# Side-chain chemistry of a nanobody against a hemerythrin-like domain

A helical protein surface asks a binder to cover nonpolar side chains without stranding the polar and charged groups between them. The site considered here, on a bacterial hemerythrin-like domain-containing protein, posed that problem to a 126-residue nanobody.

Target sequence: MNIFEALRISHVTQRALADNLILTQGDTAERASIFRSLRLELAAHAAAEERFFYVPLIAHDITQQPSRHGIAEHHQMDKLVEALQATDPRSPAWLAAARALHHKIHHHLEDEERSVFQLAGKVLGEDEKLSLARDYEGEFVTQRLKD

Starting nanobody sequence: QVQLVESGGGLVQPGGSLRLSCVASGFTYSDFIVGGYGWFRQAPGKEREGLSRISAADPSYTSYSDSVKGRFTISRDNAKNTVYLQMNSLKPEDTAVYYCARAPFFTWLPEEYDYWGQGTQVTVSS

Folding the sequences together gives this model.
């Protein structure tokens, strides 16, 4: 399994959780559970991806700016998560905040898979892609266990 | 209550095939789409071995241990809440109790799997 496959496993989980989040109604256990799962997945993925995908890519001319942009998008998603956490789940404003997060997640993942992965494929060696996947997976687990 | 129930084990000749099934019940919808499912095995006197993983969110994302890669295939049927392990080219070394399990995130670590089936015996002998 290379780094792109490892990242896509988290991406499909993030999309599924985000899609289901905006289908929830009211202050329910289901809504709270989906949001918690999404928050934990996003945090672990972002930390591991920044360390073992974006940071290595900053060393290459063609991937430096896309990588800095991806890190900035992670910060924007953090702010949207905070806004959603601060919103009353019974309020109509909650769904509006959840839709903003949903849109940002899909936009970020689509841009990354469509463009950043292609550029990264040109600058990362094949053995490097395998080692980054192992390192990413290890860091992902470490971040999930910090709770 | 969340349950995982394996079936399809039995006695088979070397070179033969078996298909194991793992029926999941009692999961909430969010639990069913989060993390991953795995197949593990444990032979007498040996540690439990991870064989295969499949994403809960997307069944096209799978991985395999080197010991079974190319011989075993994991799959899911979401309509039946069932995870499968197709085992081909079976060897005496594949004799073990086989378990399906579920984890809240995609992992190889057995200790991170929070639900386990009871296991099904597979015996490969001539």
């Amino acid at each position: 399994m290379n780094i792109f496959e490892a990242l896509r496993i988290s991406h499909v989980t993030q999309r599924a959780l985000a899609d289901n989040l905006i289908l929830t109604q009211g202050d329910t256990a289901e809504r709270a559970s989906i949001f918690r799962s999404l928050r934990l997945e996003l945090a672990a993925h972002a930390a591991a991806e920044e360390r073992f995908f974006y940071v290595p890519l900053i060393a290459h001319d063609i991937t430096q700016q896309p990588s800095r942009h991806g890190i900035a998008e992670h910060h924007q998603m953090d702010k949207l998560v905070e806004a959603l956490q601060a919103t009353d789940p019974r309020s109509p404003a909650w769904l509006a905040a959840a839709r903003a997060l949903h849109h940002k997640i899909h936009h970020h993942l689509e841009d990354e898979e469509r463009s950043v992965f292609q550029l990264a494929g040109k600058v990362l060696g094949e053995d490097e892609k395998l080692s980054l996947a192992r390192d990413y997976e290890g860091e992902f687990v470490t971040q999930r266990l910090k709770d | 209550q969340v349950q995982l129930v394996e079936s399809g084990g039995g006695l088979v000749q070397p070179g033969g095939s078996l298909r194991l099934s793992c029926v999941a019940s009692g999961f909430t919808y969010s639990d069913f789409i989060v993390g991953g499912y795995g197949w593990f095995r444990q032979a007498p006197g040996k540690e439990r071995e991870g064989l295969s993983r499949i994403s809960a969110a997307d069944p096209s994302y799978t991985s395999y241990s080197d010991s079974v890669k190319g011989r075993f295939t994991i799959s899911r049927d979401n309509a039946k809440n069932t995870v499968y392990l197709q085992m081909n080219s079976l060897k005496p070394e594949d004799t073990a109790v086989y378990y399906c399990a579920r984890a809240p995130f995609f992992t190889w670590l057995p200790e991170e799997y929070d639900y386990w089936g009871q296991g099904t015996q597979v015996t490969v002998s001539s």

Each chain was numbered sequentially, without an antibody scheme. Initially, CDR1 lay against target Ala16, Leu17, Asn20 and Ile34, CDR2 against target Arg8, Ile9, Val12 and Glu137, and CDR3 against target Ile9, Phe140, Val141 and Arg144. All structures and outcomes were computed predictions, not laboratory measurements.

## 1. Serine 30 to valine and isoleucine 33 to leucine

In CDR1, Ser30 rested on target Ile34, and Ile33 on target Ala16 and Asn20. All told, the double mutant was predicted to bind more strongly than the starting design, and it became the running best. Val30 added target Ser33 to the earlier contacts, while Leu33 added target Leu17. Broader nonpolar coverage probably helped, although neither mutation was tested alone.

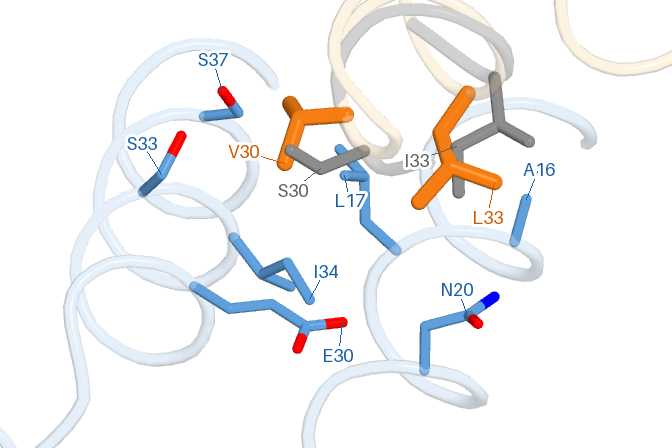
Serine 30 to valine and isoleucine 33 to leucine, with old side chains gray, new ones orange, and target residues including Leu17, Ser33 and Ile34 blue. Each close-up shows one of several predicted models, with close polar atoms joined by dashes; a bond that most other predictions lack is treated as absent in the text.

## 2. Threonine 107 to aspartate

Thr107 of CDR3 only grazed target Val141. Predicted affinity after the mutation stood far below that of the running best, and the candidate was dropped. The complex could not be modelled reliably. A charge beside a nonpolar patch may have been costly, or the loop may have changed shape.

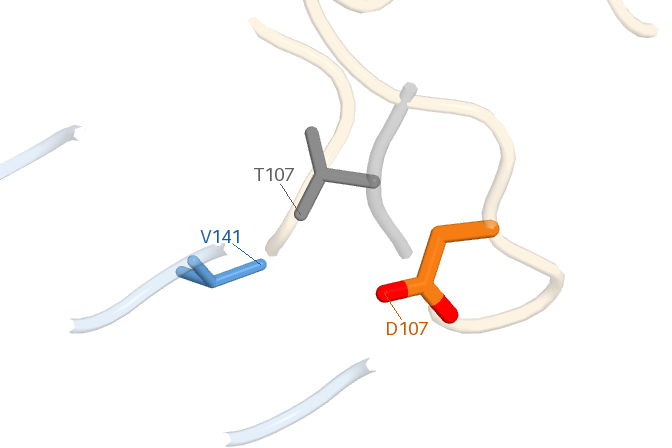
Threonine 107 to aspartate, with target Val141.

## 3. Phenylalanine 105 to glutamine

Phe105 of CDR3 lay against target Phe140, Val141 and Arg144. What glutamine produced in the model was much weaker binding, so phenylalanine stayed. No dependable binding geometry emerged. A flexible, polar amide was presumably a poor substitute for a broad ring on this largely hydrophobic patch.

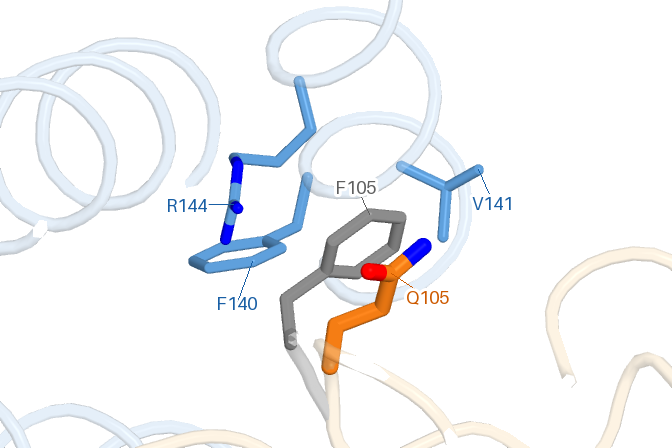
Phenylalanine 105 to glutamine, with target Phe140, Val141 and Arg144.

## 4. Serine 55 to histidine

Ser55 of CDR2 scarcely reached target Val12. With histidine present, the binder's predicted hold tightened, and the mutation was carried forward. His55 packed against target Val12 and Thr13 and formed hydrogen bonds to Thr13 and the Ile9 backbone. Elsewhere, binder Leu33 gained target Ile34, while binder Ala57 and Asp58 eased off target Val12 and binder Tyr61 off target Arg8. The imidazole, able both to pack and to hydrogen-bond, apparently outweighed those losses.

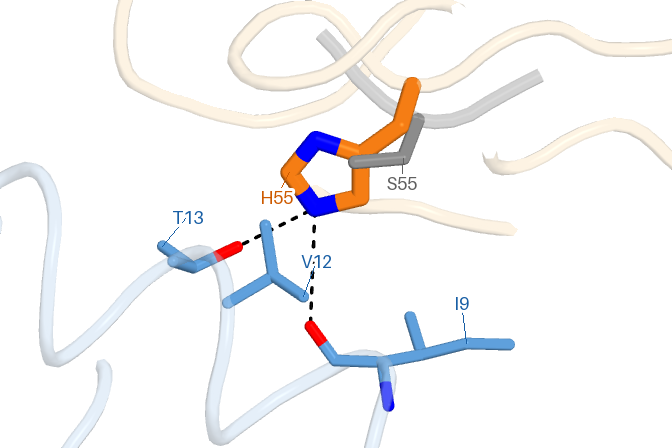
Serine 55 to histidine, with target Ile9, Val12 and Thr13.

## 5. Phenylalanine 106 to tryptophan

Phe106 of CDR3 sat on target Ile9. The tryptophan candidate was predicted to be affinity-enhancing and became the running best. Trp106 kept the same partner, which its larger ring may have covered more fully. Other contacts also shifted: binder Tyr29 reached target Ile34, binder Tyr61 recovered target Arg8, and binder Leu33 left target Ile34 and settled against Ala16.

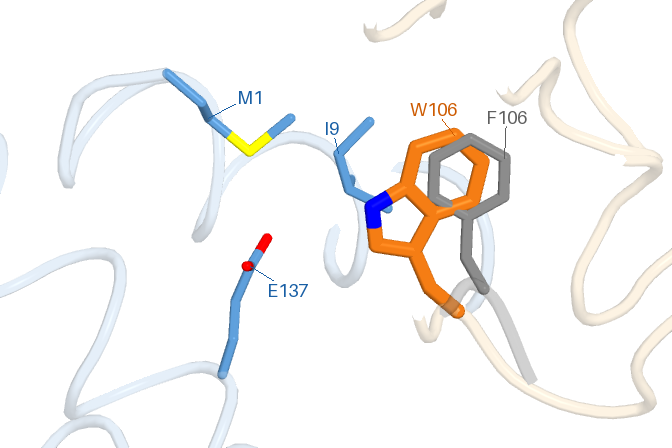
Phenylalanine 106 to tryptophan, with target Met1, Ile9 and Glu137.

## 6. Alanine 57 to leucine

Ala57 of CDR2 brushed target Val12 and Ala16. Leucine was expected to make the binder neither appreciably tighter nor looser, and it was not kept. Leu57 remained just as peripheral, so its bulk apparently found little to cover. Binder Val30 lost target Ser33, and binder His55 lost its packing against target Thr13 and its bond to the Ile9 backbone, without evident cost.

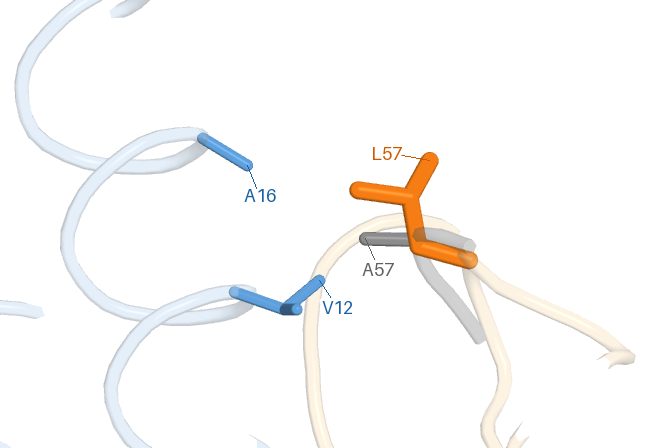
Alanine 57 to leucine, with target Val12 and Ala16.

## 7. Tyrosine 61 to proline

Tyr61 of CDR2 spanned target Arg8, Ile9 and Val12. Overall, the proline candidate was predicted to bind more weakly and was set aside. Pro61 only skimmed Ile9 and Val12, and binder His55 lost its bond to the target backbone. Removing the aromatic surface probably mattered, although proline may also have distorted the loop.

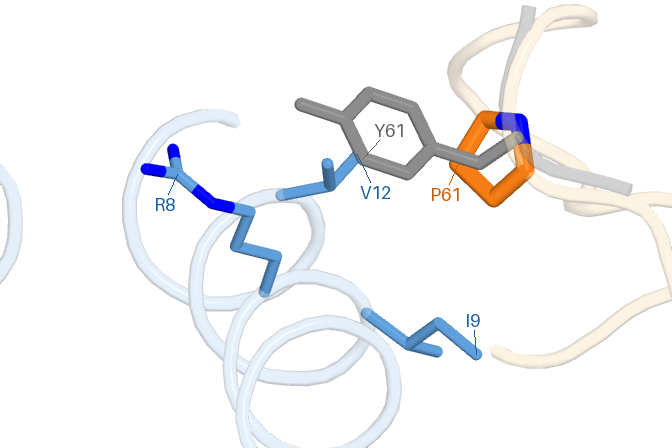
Tyrosine 61 to proline, with target Arg8, Ile9 and Val12.

## 8. Aspartate 58 to serine and phenylalanine 105 to valine

Binder Asp58 lightly touched target Val12, while binder Phe105 covered target Phe140, Val141 and Arg144. Computed affinity after both mutations stood far below that of the running best, and neither was retained. Ser58 stayed marginal, Val105 kept Arg144 but exchanged Phe140 and Val141 for target Leu145, and binder Leu33 lost target Ala16. Given candidate 3, the missing ring was the likelier cause, though it was not isolated here.

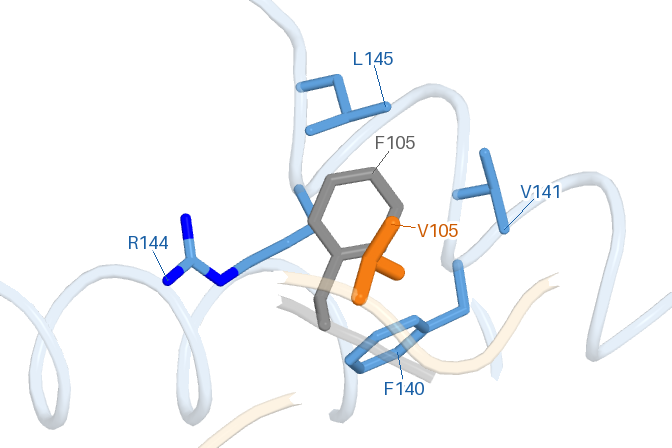
Phenylalanine 105 to valine, with target Phe140, Val141, Arg144 and Leu145.

## 9. Tyrosine 61 to tryptophan

Binder Tyr61 lay across target Arg8, Ile9 and Val12. What tryptophan produced was essentially unaltered predicted binding, so tyrosine remained. Trp61 preserved those contacts and extended to target Glu5. Either aromatic ring seemed sufficient, and the extra reach brought no clear benefit.

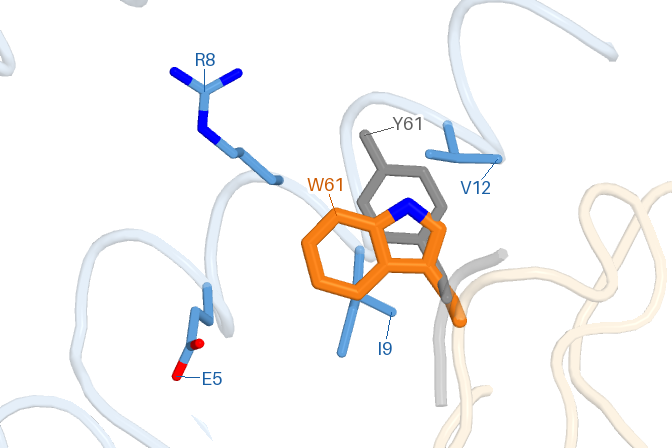
Tyrosine 61 to tryptophan, with target Glu5, Arg8, Ile9 and Val12.

## 10. Leucine 33 to isoleucine and tryptophan 106 to phenylalanine

Binder Leu33 contacted target Ala16, Leu17 and Asn20, and binder Trp106 contacted target Ile9. With both starting residues restored, the modelled hold loosened sharply, and the running best stood. Phe106 still met Ile9, but Ile33 lost Leu17. Binder Tyr29 and Val30 also lost target Ile34 and Ser33, respectively. Poorer CDR1 packing and a smaller ring may both have contributed, consistent with candidates 1 and 5.

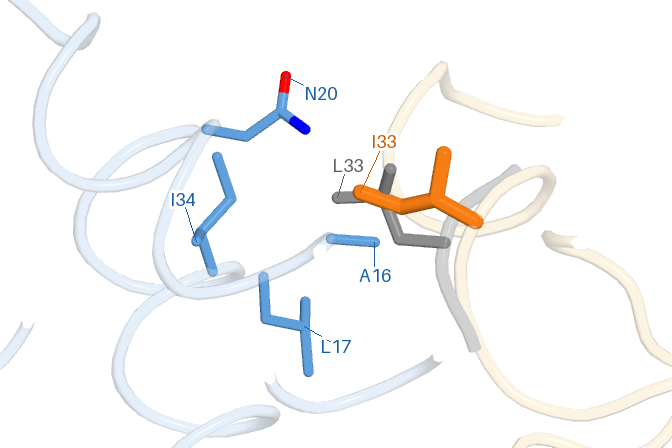
Leucine 33 to isoleucine, with target Ala16, Leu17, Asn20 and Ile34.

## 11. Histidine 55 to aspartate

Binder His55 leaned on target Val12 and Thr13, hydrogen-bonding to Thr13 and the Ile9 backbone. The aspartate candidate was predicted to be strongly affinity-lowering and was discarded. It could not be placed on the target with confidence. A short carboxylate probably could not replace the ring's packing or its ability to donate a hydrogen bond.

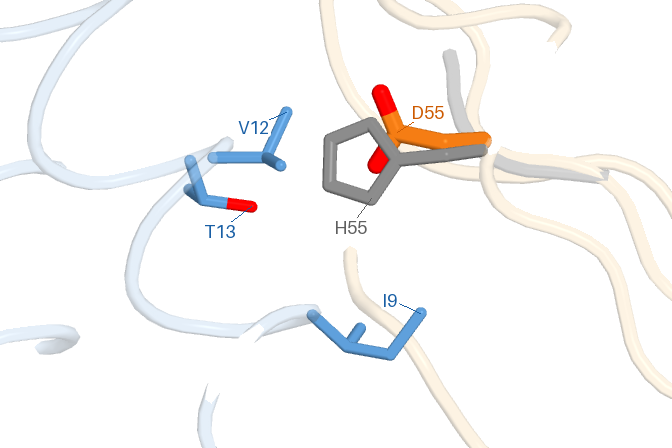
Histidine 55 to aspartate, laid onto the earlier design's pose, with target Ile9, Val12 and Thr13.

## 12. Tyrosine 29 to arginine and phenylalanine 32 to serine

In CDR1, Tyr29 touched target Asn20, Glu30 and Ile34 and hydrogen-bonded to Asn20, whereas Phe32 had no consistent target partner. Together, the mutations were expected to make a tighter binder, and both were carried forward. Arg29 packed only against Glu30, and Ser32 remained unengaged, so contacts did not explain the gain. Attraction to the acidic Glu30 or a change in loop conformation was possible, but neither mutation could be credited alone.

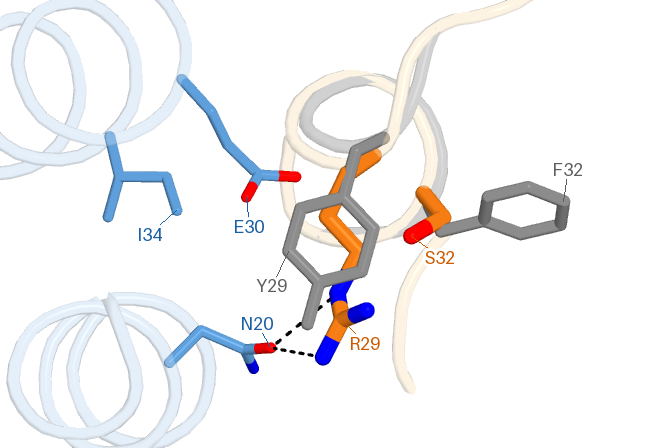
Tyrosine 29 to arginine and phenylalanine 32 to serine, with target Asn20, Glu30 and Ile34.

## 13. Arginine 29 to histidine

Binder Arg29 rested against target Glu30. All told, the histidine candidate was predicted to bind about as well, and arginine stayed. His29 formed a hydrogen bond to target Asn20 instead. This suggested that the position accepted different polar interactions and did not require a full positive charge.

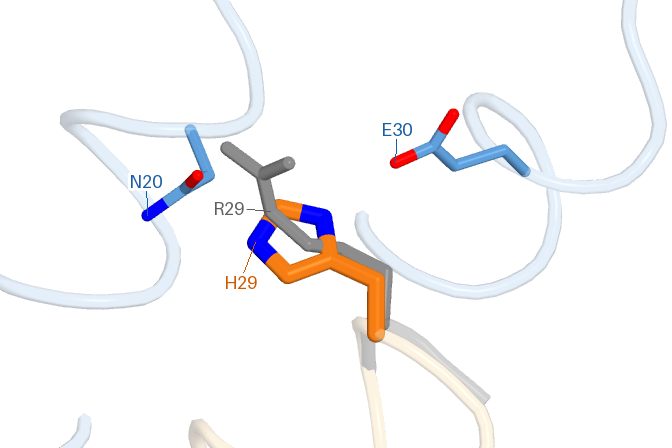
Arginine 29 to histidine, with target Asn20 and Glu30.

## 14. Leucine 33 to tryptophan and histidine 55 to tryptophan

Binder Leu33 covered target Ala16, Leu17 and Asn20, while binder His55 met target Val12 and Thr13, hydrogen-bonding to the latter. Predicted affinity fell far below that of the running best, and the pair was rejected. Trp33 traded Leu17 for target Ile34 and made a backbone hydrogen bond to Thr13. Trp55 still bonded to Thr13 but shifted its packing to target Ile9. Binder Trp106 gained target Met1, and binder Val30 lost target Ser33. Despite the new contacts, one or both indoles were probably too bulky.

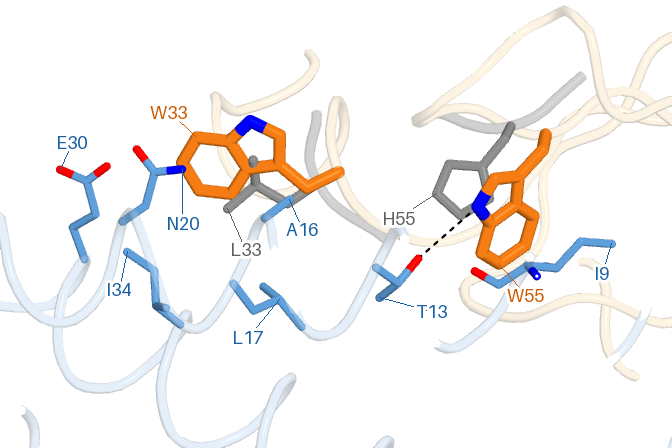
Leucine 33 to tryptophan and histidine 55 to tryptophan, with target residues including Ile9, Thr13, Leu17 and Ile34.

## 15. Leucine 33 to asparagine

Binder Leu33 sat against target Ala16, Leu17 and Asn20. What asparagine produced was weaker computed binding, so leucine was kept. Asn33 merely grazed Ala16, and binder Arg29 and Val30 lost target Glu30 and Ser33, respectively. Because asparagine resembles leucine in shape, the loss pointed to a preference for a nonpolar side chain.

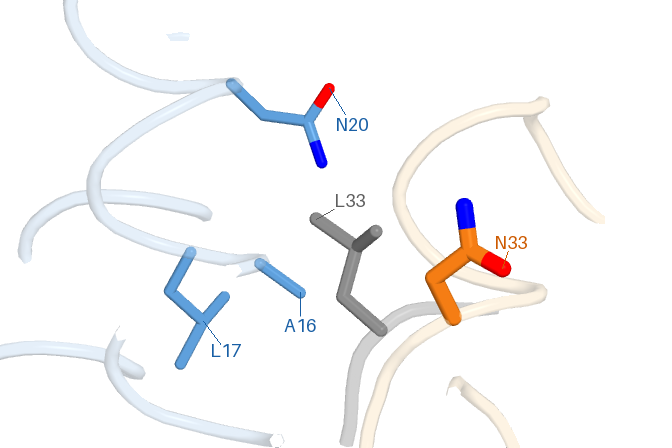
Leucine 33 to asparagine, with target Ala16, Leu17 and Asn20.

## 16. Histidine 55 to aspartate

In the running best, which now carried Arg29 and Ser32, His55 contacted target Val12 and Thr13 and hydrogen-bonded to Thr13. With aspartate present, the predicted hold loosened greatly, and histidine remained. The nanobody adopted a different pose, in which Asp55 formed a salt bridge with target Arg68 and touched target His75. That pairing probably reflected a poor fit at the original site more than a useful alternative.

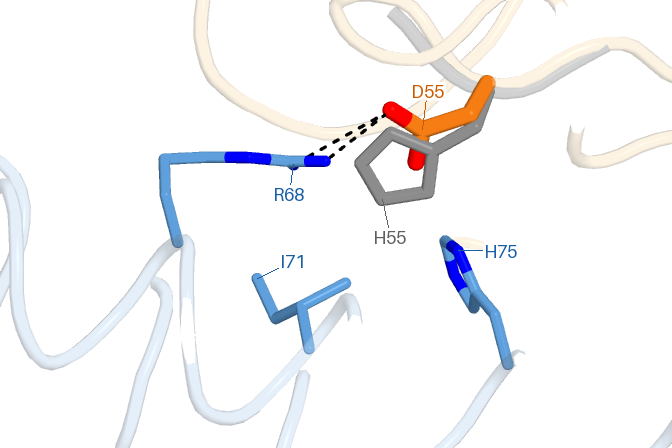
Histidine 55 to aspartate, with the old binder laid onto the new pose beside target Arg68, Ile71 and His75.

## The resulting design and the target's preferences

Candidate 12 was the best overall, with a confidently modelled interface and much stronger predicted binding than the starting design. It differed from the start in carrying Arg29, Val30, Ser32, Leu33, His55 and Trp106.

Final nanobody sequence: QVQLVESGGGLVQPGGSLRLSCVASGFTRVDSLVGGYGWFRQAPGKEREGLSRIHAADPSYTSYSDSVKGRFTISRDNAKNTVYLQMNSLKPEDTAVYYCARAPFWTWLPEEYDYWGQGTQVTVSS

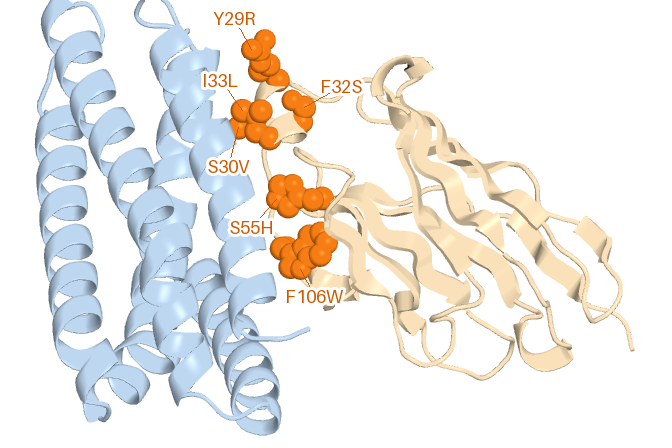
The whole final complex, with the target pale blue, the binder pale orange, and side chains that differ from the start as orange spheres.

The predictions favored closely fitted, mostly nonpolar packing from all three loops. In CDR3, this meant phenylalanine at 105 against target Phe140, Val141 and Arg144, and tryptophan at 106 over target Ile9. In CDR2, it meant histidine at 55, packing against target Val12 and hydrogen-bonding to Thr13, and an aromatic residue at 61 beside target Arg8 and Val12. In CDR1, leucine at 33 covered target Ala16, Leu17 and Asn20, accompanied by valine at 30 on target Ser33 and Ile34. Binder position 29 accepted arginine or histidine, and position 57 alanine or leucine.

The predictions disfavored aspartate at binder position 55 or 107, loss of the ring at 105, proline at 61, asparagine at 33, and tryptophans at 33 and 55 together.